# Mutating a helical minibinder against a bacterial restriction endonuclease

The binder covers a mostly helical surface of a bacterial restriction endonuclease, where aromatic and aliphatic side chains lie alongside charged and polar ones. The starting design is an 83-residue minibinder that lays its first helix along this surface, with a little help from its second.

Target sequence: MSGEDDLMMVFGLTQEIKDLNKQYWGRELGKCWERLVIEVCRQGCADFSPAIRDGKDELCDLVIGTDAIDTKYRIGSGDSGTLKKFRGHAERLKNRGYTPVLLILRTDSLPQAVNTCSVGGWRVLSGQDAFDYLSQTTGFDLQVWLQALRGLYLR

Starting binder sequence: MVTIKDVEDGLIEVVFEFNESIIKAGLKKPNKEQRRKIAFQLQIDIMELEQRLMEAEWRGDKKLAKIAKKLIKKYEKLLKEFE

Structure prediction before any mutation:
């Protein structure tokens, strides 16, 4: 099952289905990933804090201690405006004493986009590295939990 | 004190709400076999939620019980669209 990640496997989303409406599924999988990360951290970390806001701007999705965490499902060619915002947000987070951390579910983001986030000040953790970060930070193995749900919709 | 069970219960709303949105997105022109398969899966999902509701009520977890009841209602409504 090439190209299918842990979220796709839980929900029975094949690559063919995702390809029929990539923009929609990218947005929806991104929302799901964000909510899962927020919830596992909120439940598992005593030092959890909600998103940091600066005026109308939300600089990250959540905070654990001094780690200001943001989430993405995948960074693709259509995300150039997002990359510009990320650089500005990282600078503002660092000025406030936080370490910006970006958790990306997919491992097939555009390499140049990932590098732009890294150079822009984000500690980028993708795929297994993102799940390992969450396990170490929260004490809960989100990836194993999602894998146990695999097949819910493949019966 | 936070247990593996407590974290799992907190994630339930996310997973079941996203699953509902996937099924709604797939409503467009499902064939007879797809409809039957979706209806069967929804029945299994409702049974899982009912089990979680009974556990929540038994241990006095009012927040999780409220979430489970809300989700069961949503899933039962969705199931009727495929029966």
């Amino acid at each position: 099952m090439s190209g299918e990640d842990d979220l796709m496997m839980v929900f029975g989303l094949t690559q063919e289905i995702k390809d029929l409406n990539k923009q929609y599924w990218g947005r929806e999988l991104g929302k799901c990933w964000e909510r899962l990360v927020i919830e596992v951290c909120r439940q598992g970390c005593a030092d959890f804090s909600p998103a940091i806001r600066d005026g109308k701007d939300e600089l990250c999705d959540l905070v654990i201690g001094t780690d200001a965490i943001d989430t993405k499902y995948r960074i693709g060619s259509g995300d150039s405006g997002t990359l510009k915002k990320f650089r500005g947000h990282a600078e503002r987070l660092k000025n406030r004493g936080y370490t910006p951390v970006l958790l990306i579910l997919r491992t097939d983001s555009l390499p140049q986009a990932v590098n732009t986030c890294s150079v822009g000040g984000w500690r980028v953790l993708s795929g297994q590295d993102a799940f390992d970060y969450l396990s170490q930070t929260t004490g809960f193995d989100l990836q194993v939990w999602l894998q146990a749900l695999r097949g819910l919709y493949l019966r | 004190m936070v247990t593996i069970k407590d974290v799992e219960d907190g994630l339930i709303e996310v997973v079941f709400e996203f699953n509902e949105s996937i099924i709604k997105a797939g409503l467009k022109k499902p064939n007879k076999e797809q409809r039957r398969k979706i209806a069967f899966q929804l029945q299994i999902d409702i049974m899982e939620l009912e089990q979680r509701l009974m556990e929540a009520e038994w241990r006095g977890d009012k927040k999780l019980a409220k979430i489970a009841k809300k989700l069961i209602k949503k899933y039962e409504k969705l199931l009727k669209e495929f029966e």

The early turns of helix 1 meet target Val40, Gln43, Phe140 and Trp145. Its middle crosses target Arg35 and Leu36, and its later turns reach target Phe11, Tyr24, Trp25 and Tyr153.

All structures and effects here are computational: a prediction, not an experiment, decides each outcome. Each candidate is made from the baseline, the best design up to that point, and is compared with it.

## Leu11 to Ala

Binder Leu11, in helix 1, lies against target Leu36, Glu39, Val40, Phe140 and Trp145. The likely effect of Leu11 to Ala is that predicted binding gets stronger, and this candidate becomes the baseline.

Alanine touches only target Trp145. Elsewhere, binder Glu8 gains contact with target Phe140, binder Lys63 hydrogen-bonds to target Gln43, and binder Glu13 approaches the like-charged target Glu39. Binder Ala25 and Gln41 ease away from target Tyr24 and Tyr153, respectively. A smaller side chain may let the whole helix settle more comfortably.

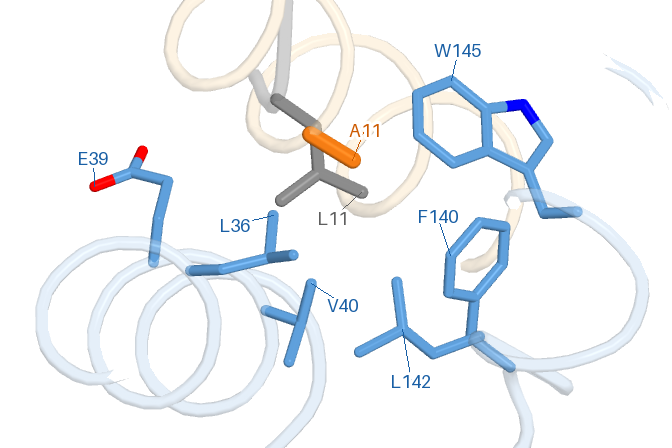
Binder Leu11 to Ala, with the old side chain gray, the new one orange, and target residues including Leu36, Phe140 and Trp145 blue. Only one of the repeated predictions is pictured each time, with dashes for its possible hydrogen bonds; a bond that most other predictions lack is treated as absent in the text.

## Phe16 to Lys

Binder Phe16, in helix 1, rests against target Tyr153. The substitution to Lys is predicted to reduce affinity sharply, so the baseline stands. The candidate cannot be placed reliably on the target, leaving no new contacts to inspect. Trading an aromatic contact for a flexible, charged side chain is a plausible cause.

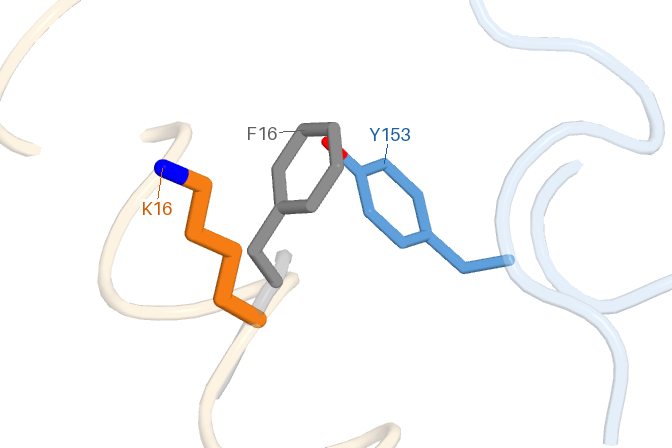
Binder Phe16 to Lys beside target Tyr153.

## Val15 to Ile

Binder Val15 sits mid-helix among target Phe11, Trp145 and Leu149. Val15 to Ile yields a looser binder in the prediction, and valine stays. Isoleucine keeps those neighbours and adds target Leu36 and Leu146. The site may already be full, so that extra bulk crowds it even as contacts are added.

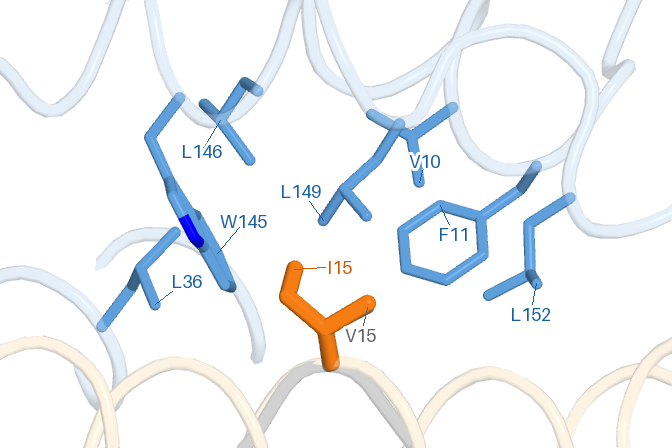
Binder Val15 to Ile among target Phe11, Leu36, Trp145, Leu146 and Leu149.

## Ile12 to Lys, Asn19 to Asp and Gln41 to Asn

In helix 1, binder Ile12 touches target Trp145 and binder Asn19 touches target Phe11. In helix 2, binder Gln41 grazes target Tyr153. Against the baseline, the triple variant loses heavily on predicted affinity and is dropped.

No dependable bound arrangement emerges. New charges beside aromatic rings may be costly to shield from water, but the individual mutations cannot be judged from this candidate.

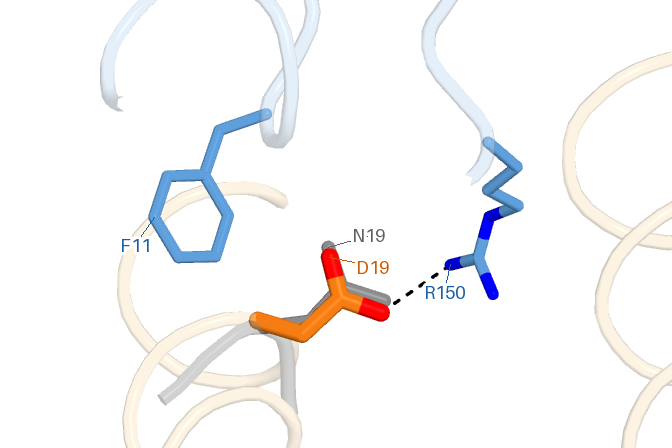
Binder Asn19 to Asp with target Phe11 and Arg150.

## Glu8 to Asp, Phe16 to Trp and Phe18 to Ile

Binder Glu8 contacts target Phe140 and Trp145, hydrogen-bonding to the latter. Binder Phe16 meets target Tyr153, and binder Phe18 lies among target Phe11, Glu28, Leu29 and Cys32. The expected effect of these mutations is much weaker binding, and none is kept.

The binder's position becomes uncertain. Aspartate might fall short of the hydrogen bond, tryptophan might be too large, or isoleucine might fill the ring's space poorly.

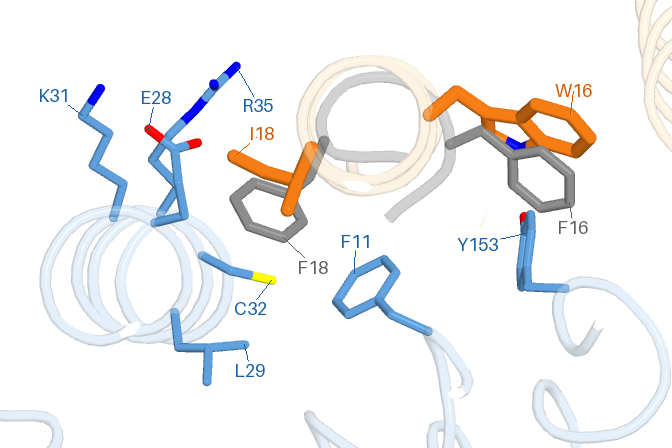
Binder Phe18 to Ile and Phe16 to Trp near target Phe11, Cys32 and Tyr153.

## Ile12 to Asn

Binder Ile12 leans on target Trp145. The substitution to Asn greatly reduces computed affinity, so isoleucine remains. The modelled complex is too uncertain to read for contacts. Asparagine is polar and a poor helix former, and this result suggests that the target's indole ring prefers a nonpolar neighbour here.

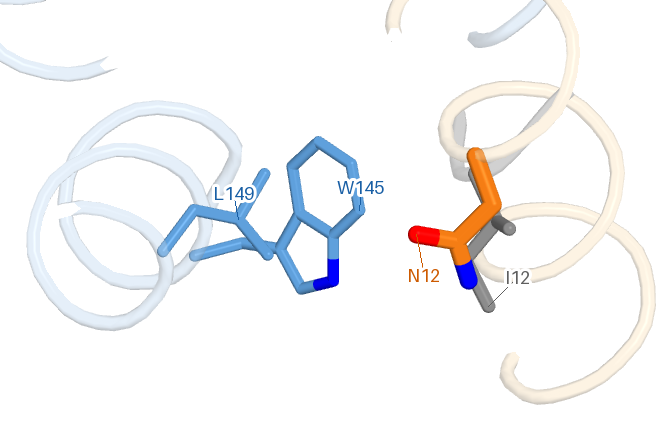
Binder Ile12 to Asn beside target Trp145 and Leu149.

## Ala11 to Leu, Asn19 to Met and Gln41 to Trp

Binder Ala11 touches target Trp145, binder Asn19 meets target Phe11, and binder Gln41 just brushes target Tyr153. Applied together, the mutations yield a far looser predicted binder, which is set aside.

No trustworthy placement is found. Restoring leucine undoes an earlier gain, but the larger side chains at binder positions 19 and 41 may also contribute.

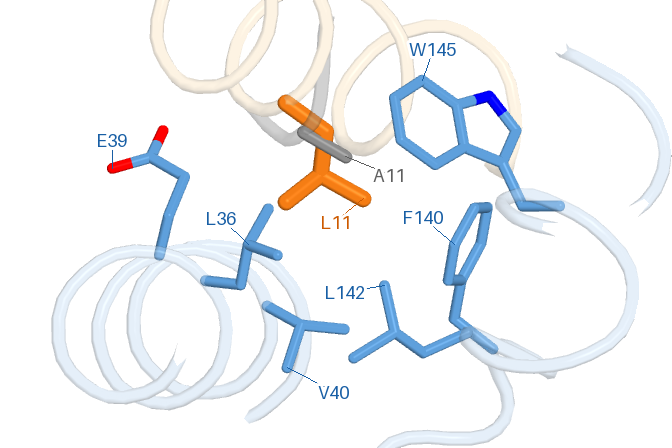
Binder Ala11 to Leu facing target Leu36, Val40, Phe140 and Trp145.

## Leu64 to Phe

Binder Leu64, in helix 3, makes no lasting contact with the target. Against the baseline, the Phe variant wins on predicted affinity and is carried forward with Ala11.

Phenylalanine also stays off the interface, and the hydrogen bond from binder Lys63 to target Gln43 disappears. The contacts do not explain the gain; altered packing within the binder is one possibility.

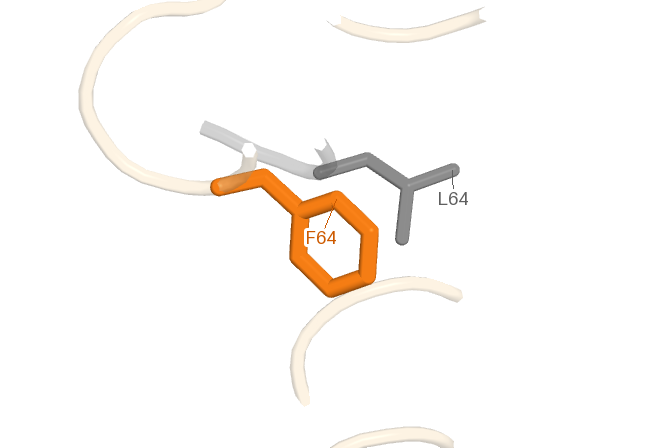
Binder Leu64 to Phe, with no target residue near enough to be drawn.

## Glu8 to His, Ile22 to Glu and Gln41 to Ile

Binder Glu8 lies against target Phe140 and hydrogen-bonds to target Trp145. Binder Ile22, late in helix 1, touches target Phe11 and Trp25, while binder Gln41 contacts target Tyr153. The likely effect of the mutations is that modelled binding gets far weaker, and the baseline is unchanged.

The candidate has no well-defined position on the target. A carboxylate between aromatic rings at binder position 22 is a reasonable suspect, although it is not tested alone.

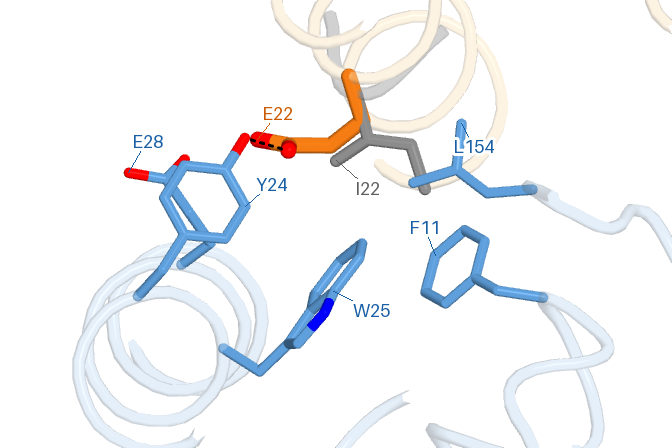
Binder Ile22 to Glu near target Phe11, Tyr24, Trp25 and Glu28.

## Val2 to Thr, Glu20 to Ala and Ile22 to Phe

Binder Val2, in the opening loop, touches target Gly44. In helix 1, binder Glu20 has no regular target partner, and binder Ile22 meets target Phe11 and Trp25. The combined substitution enhances predicted affinity, and all three mutations join the baseline.

Binder Thr2 rests against target Gln43 and hydrogen-bonds to its backbone, while binder Ala20 remains uninvolved. Binder Phe22 keeps isoleucine's partners and takes over target Glu28 and Leu29 from binder Phe18, which now reaches target Lys31 and Arg35. Broader aromatic coverage, the new hydrogen bond and alanine's preference for helices could each help; their shares are unknown.

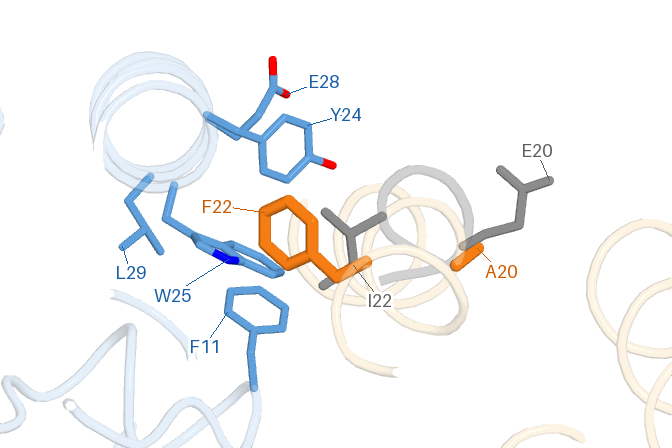
Binder Ile22 to Phe and Glu20 to Ala with target Phe11, Trp25, Glu28 and Leu29.

## Asp6 to Asn

Binder Asp6, early in helix 1, only skims target Gln43. Asp6 to Asn yields a binder predicted to be about equivalent to the baseline, and it is not adopted. Asparagine makes the same marginal contact, and binder Thr2 loses its hydrogen bond to the target backbone. Neither that bond nor the negative charge seems decisive.

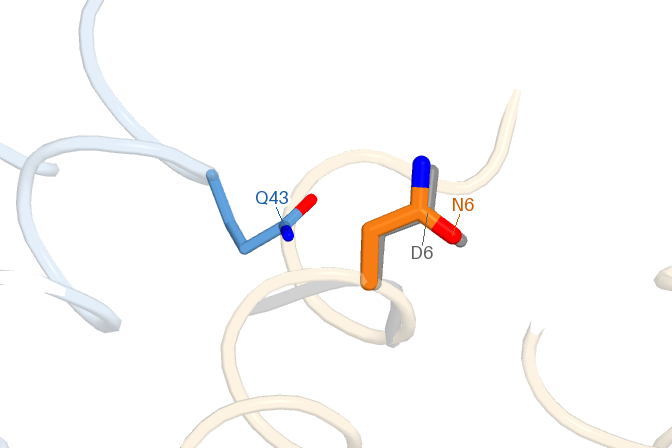
Binder Asp6 to Asn beside target Gln43.

## Glu13 to Asp

Binder Glu13, in helix 1, sits close to the negative charge of target Glu39. Against the baseline, the Asp variant loses by a wide margin on computed affinity and is discarded.

Aspartate has no persistent target contact. Binder Glu17 gains a salt bridge with target Arg35, and binder Ile23 reaches target Arg155. These apparently helpful changes do not explain the loss. Aspartate's weak helix-forming tendency may be responsible.

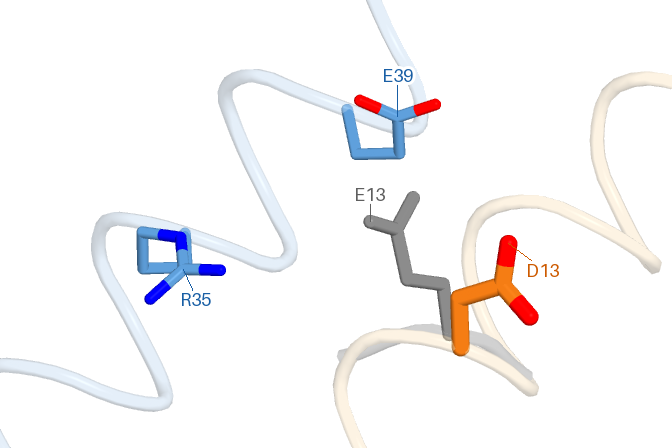
Binder Glu13 to Asp with target Arg35 and Glu39.

## Asp6 to His, Phe18 to Tyr and Gln41 to Lys

Binder Asp6 grazes target Gln43, binder Phe18 contacts target Phe11, Lys31, Cys32 and Arg35, and binder Gln41 now touches target Leu152. The expected effect of the mutations is that binding gets neither appreciably stronger nor weaker, so the baseline stays.

Histidine remains peripheral, and tyrosine keeps the ring's partners except target Arg35. Binder Lys41 hydrogen-bonds to the backbone of target Leu154 but lies against the like-charged target Arg155. The mutations may each be mild, or their effects may cancel.

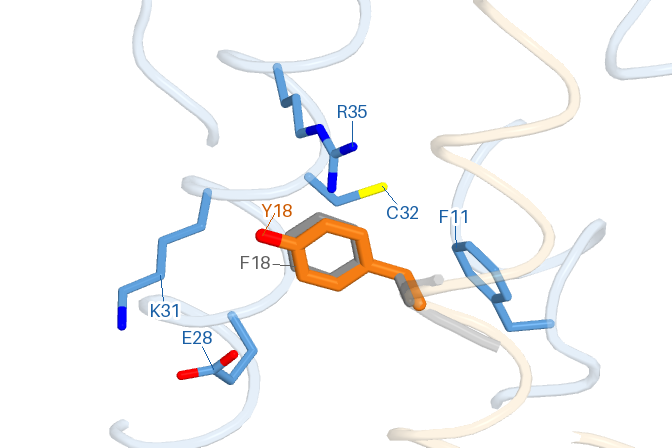
Binder Phe18 to Tyr among target Phe11, Lys31, Cys32 and Arg35.

## Asn19 to Glu

In this baseline, binder Asn19 touches target Phe11 and Tyr153 and hydrogen-bonds to target Arg155. The substitution to Glu reduces predicted affinity, and asparagine is retained.

Glutamate keeps the aromatic contacts but loses the hydrogen bond, and no salt bridge replaces it. An unpaired charge beside the rings probably suits this site less than a neutral amide does.

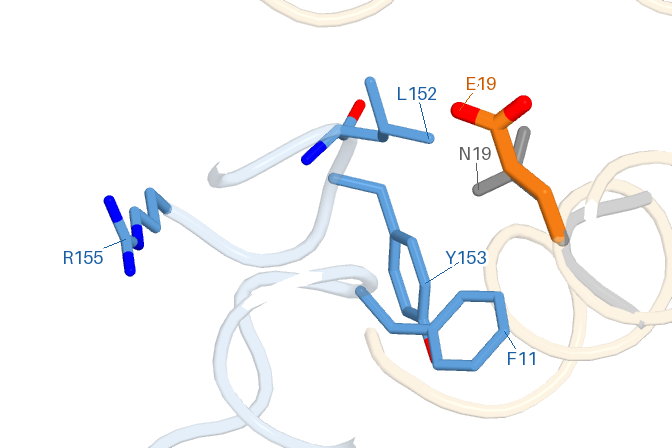
Binder Asn19 to Glu near target Phe11, Tyr153 and Arg155.

## Phe18 to Leu

Binder Phe18 spans target Phe11, Lys31, Cys32 and Arg35. Phe18 to Leu yields a looser modelled binder and is not kept.

Leucine holds only target Phe11 and Cys32, while binder Ile23 picks up target Tyr153. A broad, flat ring seems better able to cover the hydrocarbon stems of the target's lysine and arginine.

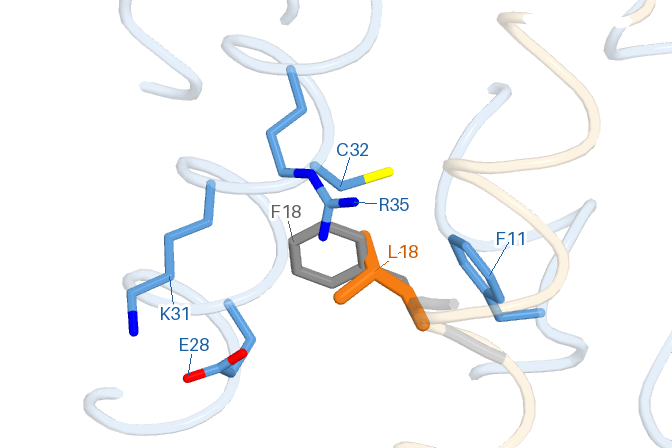
Binder Phe18 to Leu with target Phe11, Lys31, Cys32 and Arg35.

## Glu8 to Met, Glu13 to Leu and Phe18 to Tyr

Binder Glu8 contacts target Phe140 and hydrogen-bonds to target Trp145, and binder Glu13 neighbours target Glu39. Binder Phe18 covers target Phe11, Lys31, Cys32 and Arg35. The variant roughly ties with the baseline on predicted affinity and does not replace it.

Methionine touches the same rings without the hydrogen bond, leucine makes no consistent contact, and tyrosine again gives up target Arg35. Binder Glu17 forms a salt bridge with that arginine, and binder Ile12 gains target Leu149. The tie suggests that binder position 13 need not be acidic, which fits the helix explanation: leucine, like glutamate, favors helices. Compensation among the mutations remains possible.

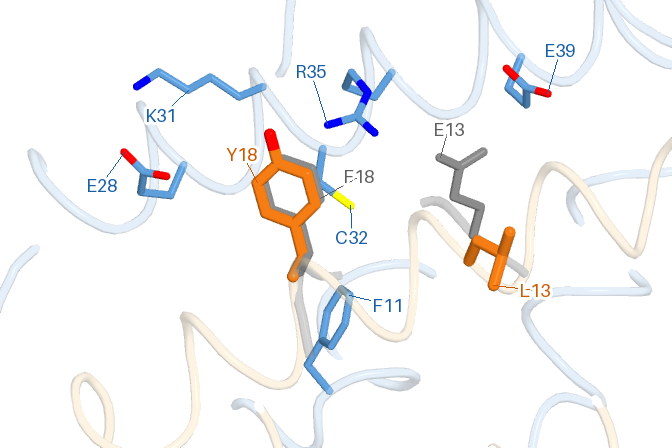
Binder Phe18 to Tyr and Glu13 to Leu near target Phe11, Cys32, Arg35 and Glu39.

## Phe22 to Tyr

Binder Phe22 nestles among target Phe11, Trp25, Glu28 and Leu29. The likely effect of Phe22 to Tyr is weaker computed binding, so phenylalanine stays.

Tyrosine keeps target Phe11 and Trp25 but exchanges target Glu28 and Leu29 for Leu13 and Ile17, and hydrogen-bonds to the backbone of target Gly12. Satisfying the hydroxyl may draw the ring out of a better seat.

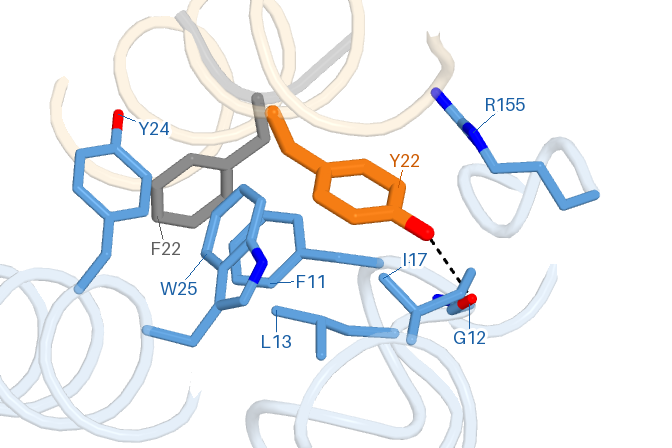
Binder Phe22 to Tyr with target Phe11, Gly12, Leu13, Ile17 and Trp25.

## Ala11 to Leu, Ser21 to Gly and Phe22 to Ile

Along helix 1, binder Ala11 touches target Trp145, binder Ser21 brushes target Tyr24, and binder Phe22 meets target Phe11, Trp25, Glu28 and Leu29. The triple substitution reduces predicted affinity and is dropped.

Leucine regains its original partners and adds target Leu142, glycine makes no stable contact, and isoleucine reaches only target Phe11 and Trp25. Binder Phe18 returns to target Glu28 and Leu29, and binder Leu27 meets target Trp25. Meanwhile, binder Ile4 loses target Phe140, binder Val7 loses target Val40, and binder Glu8 loses its hydrogen bond. Leucine may prop the early helix away from the surface, though glycine's flexibility and the missing ring could also matter.

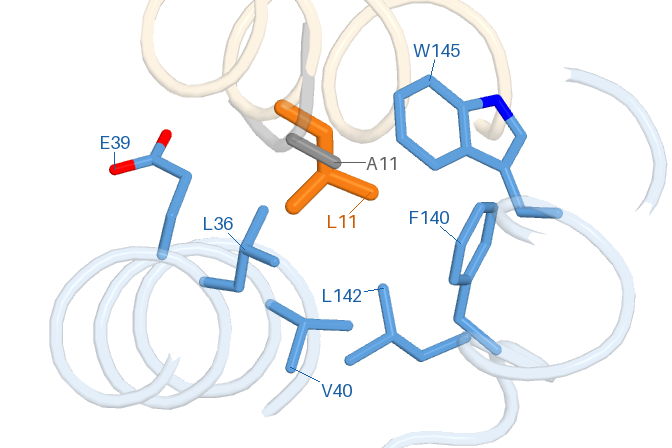
Binder Ala11 to Leu among target Leu36, Val40, Phe140, Leu142 and Trp145.

## The resulting design

The best design carries Val2 to Thr, Leu11 to Ala, Glu20 to Ala, Ile22 to Phe and Leu64 to Phe. Its predicted binding is far stronger than that of the starting design, and its interface is modelled with confidence.

Final binder sequence: MTTIKDVEDGAIEVVFEFNASFIKAGLKKPNKEQRRKIAFQLQIDIMELEQRLMEAEWRGDKKFAKIAKKLIKKYEKLLKEFE

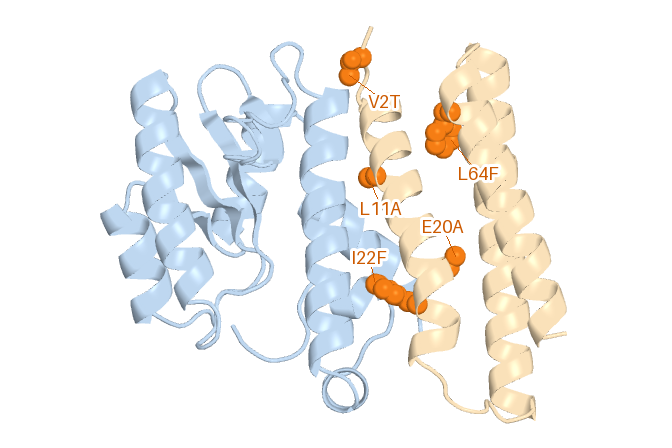
The whole final complex, with the target pale blue, the binder pale orange, and side chains that differ from the start as orange spheres.

## What this target wants from a binder

The predictions favor a well-formed helix with a closely fitted, largely nonpolar face. Binder Ile4 and Val7, never varied here, cover target Phe140. Around target Trp145, the preferred binder residues are a small Ala11, a hydrophobic Ile12 and a compact Val15. Further along, the predictions favor Phe16 over lysine, an aromatic ring at position 18, a neutral amide at 19 and phenylalanine at 22, with the last three gathered around target Phe11.

Binder position 6 appears tolerant. Binder Met8, Leu13, Tyr18 and Lys41 are accommodated, but are tested only in combinations. Binder Phe64 is favored despite lying off the interface.

The predictions argue against extra bulk at binder positions 11 and 15, polar side chains at 12, aspartate at 13, charges at 16 and 19, and a hydroxyl, or possibly a charge, at 22. Added contacts or hydrogen bonds do not by themselves improve predicted binding, which seems to depend more on how the whole helix fits.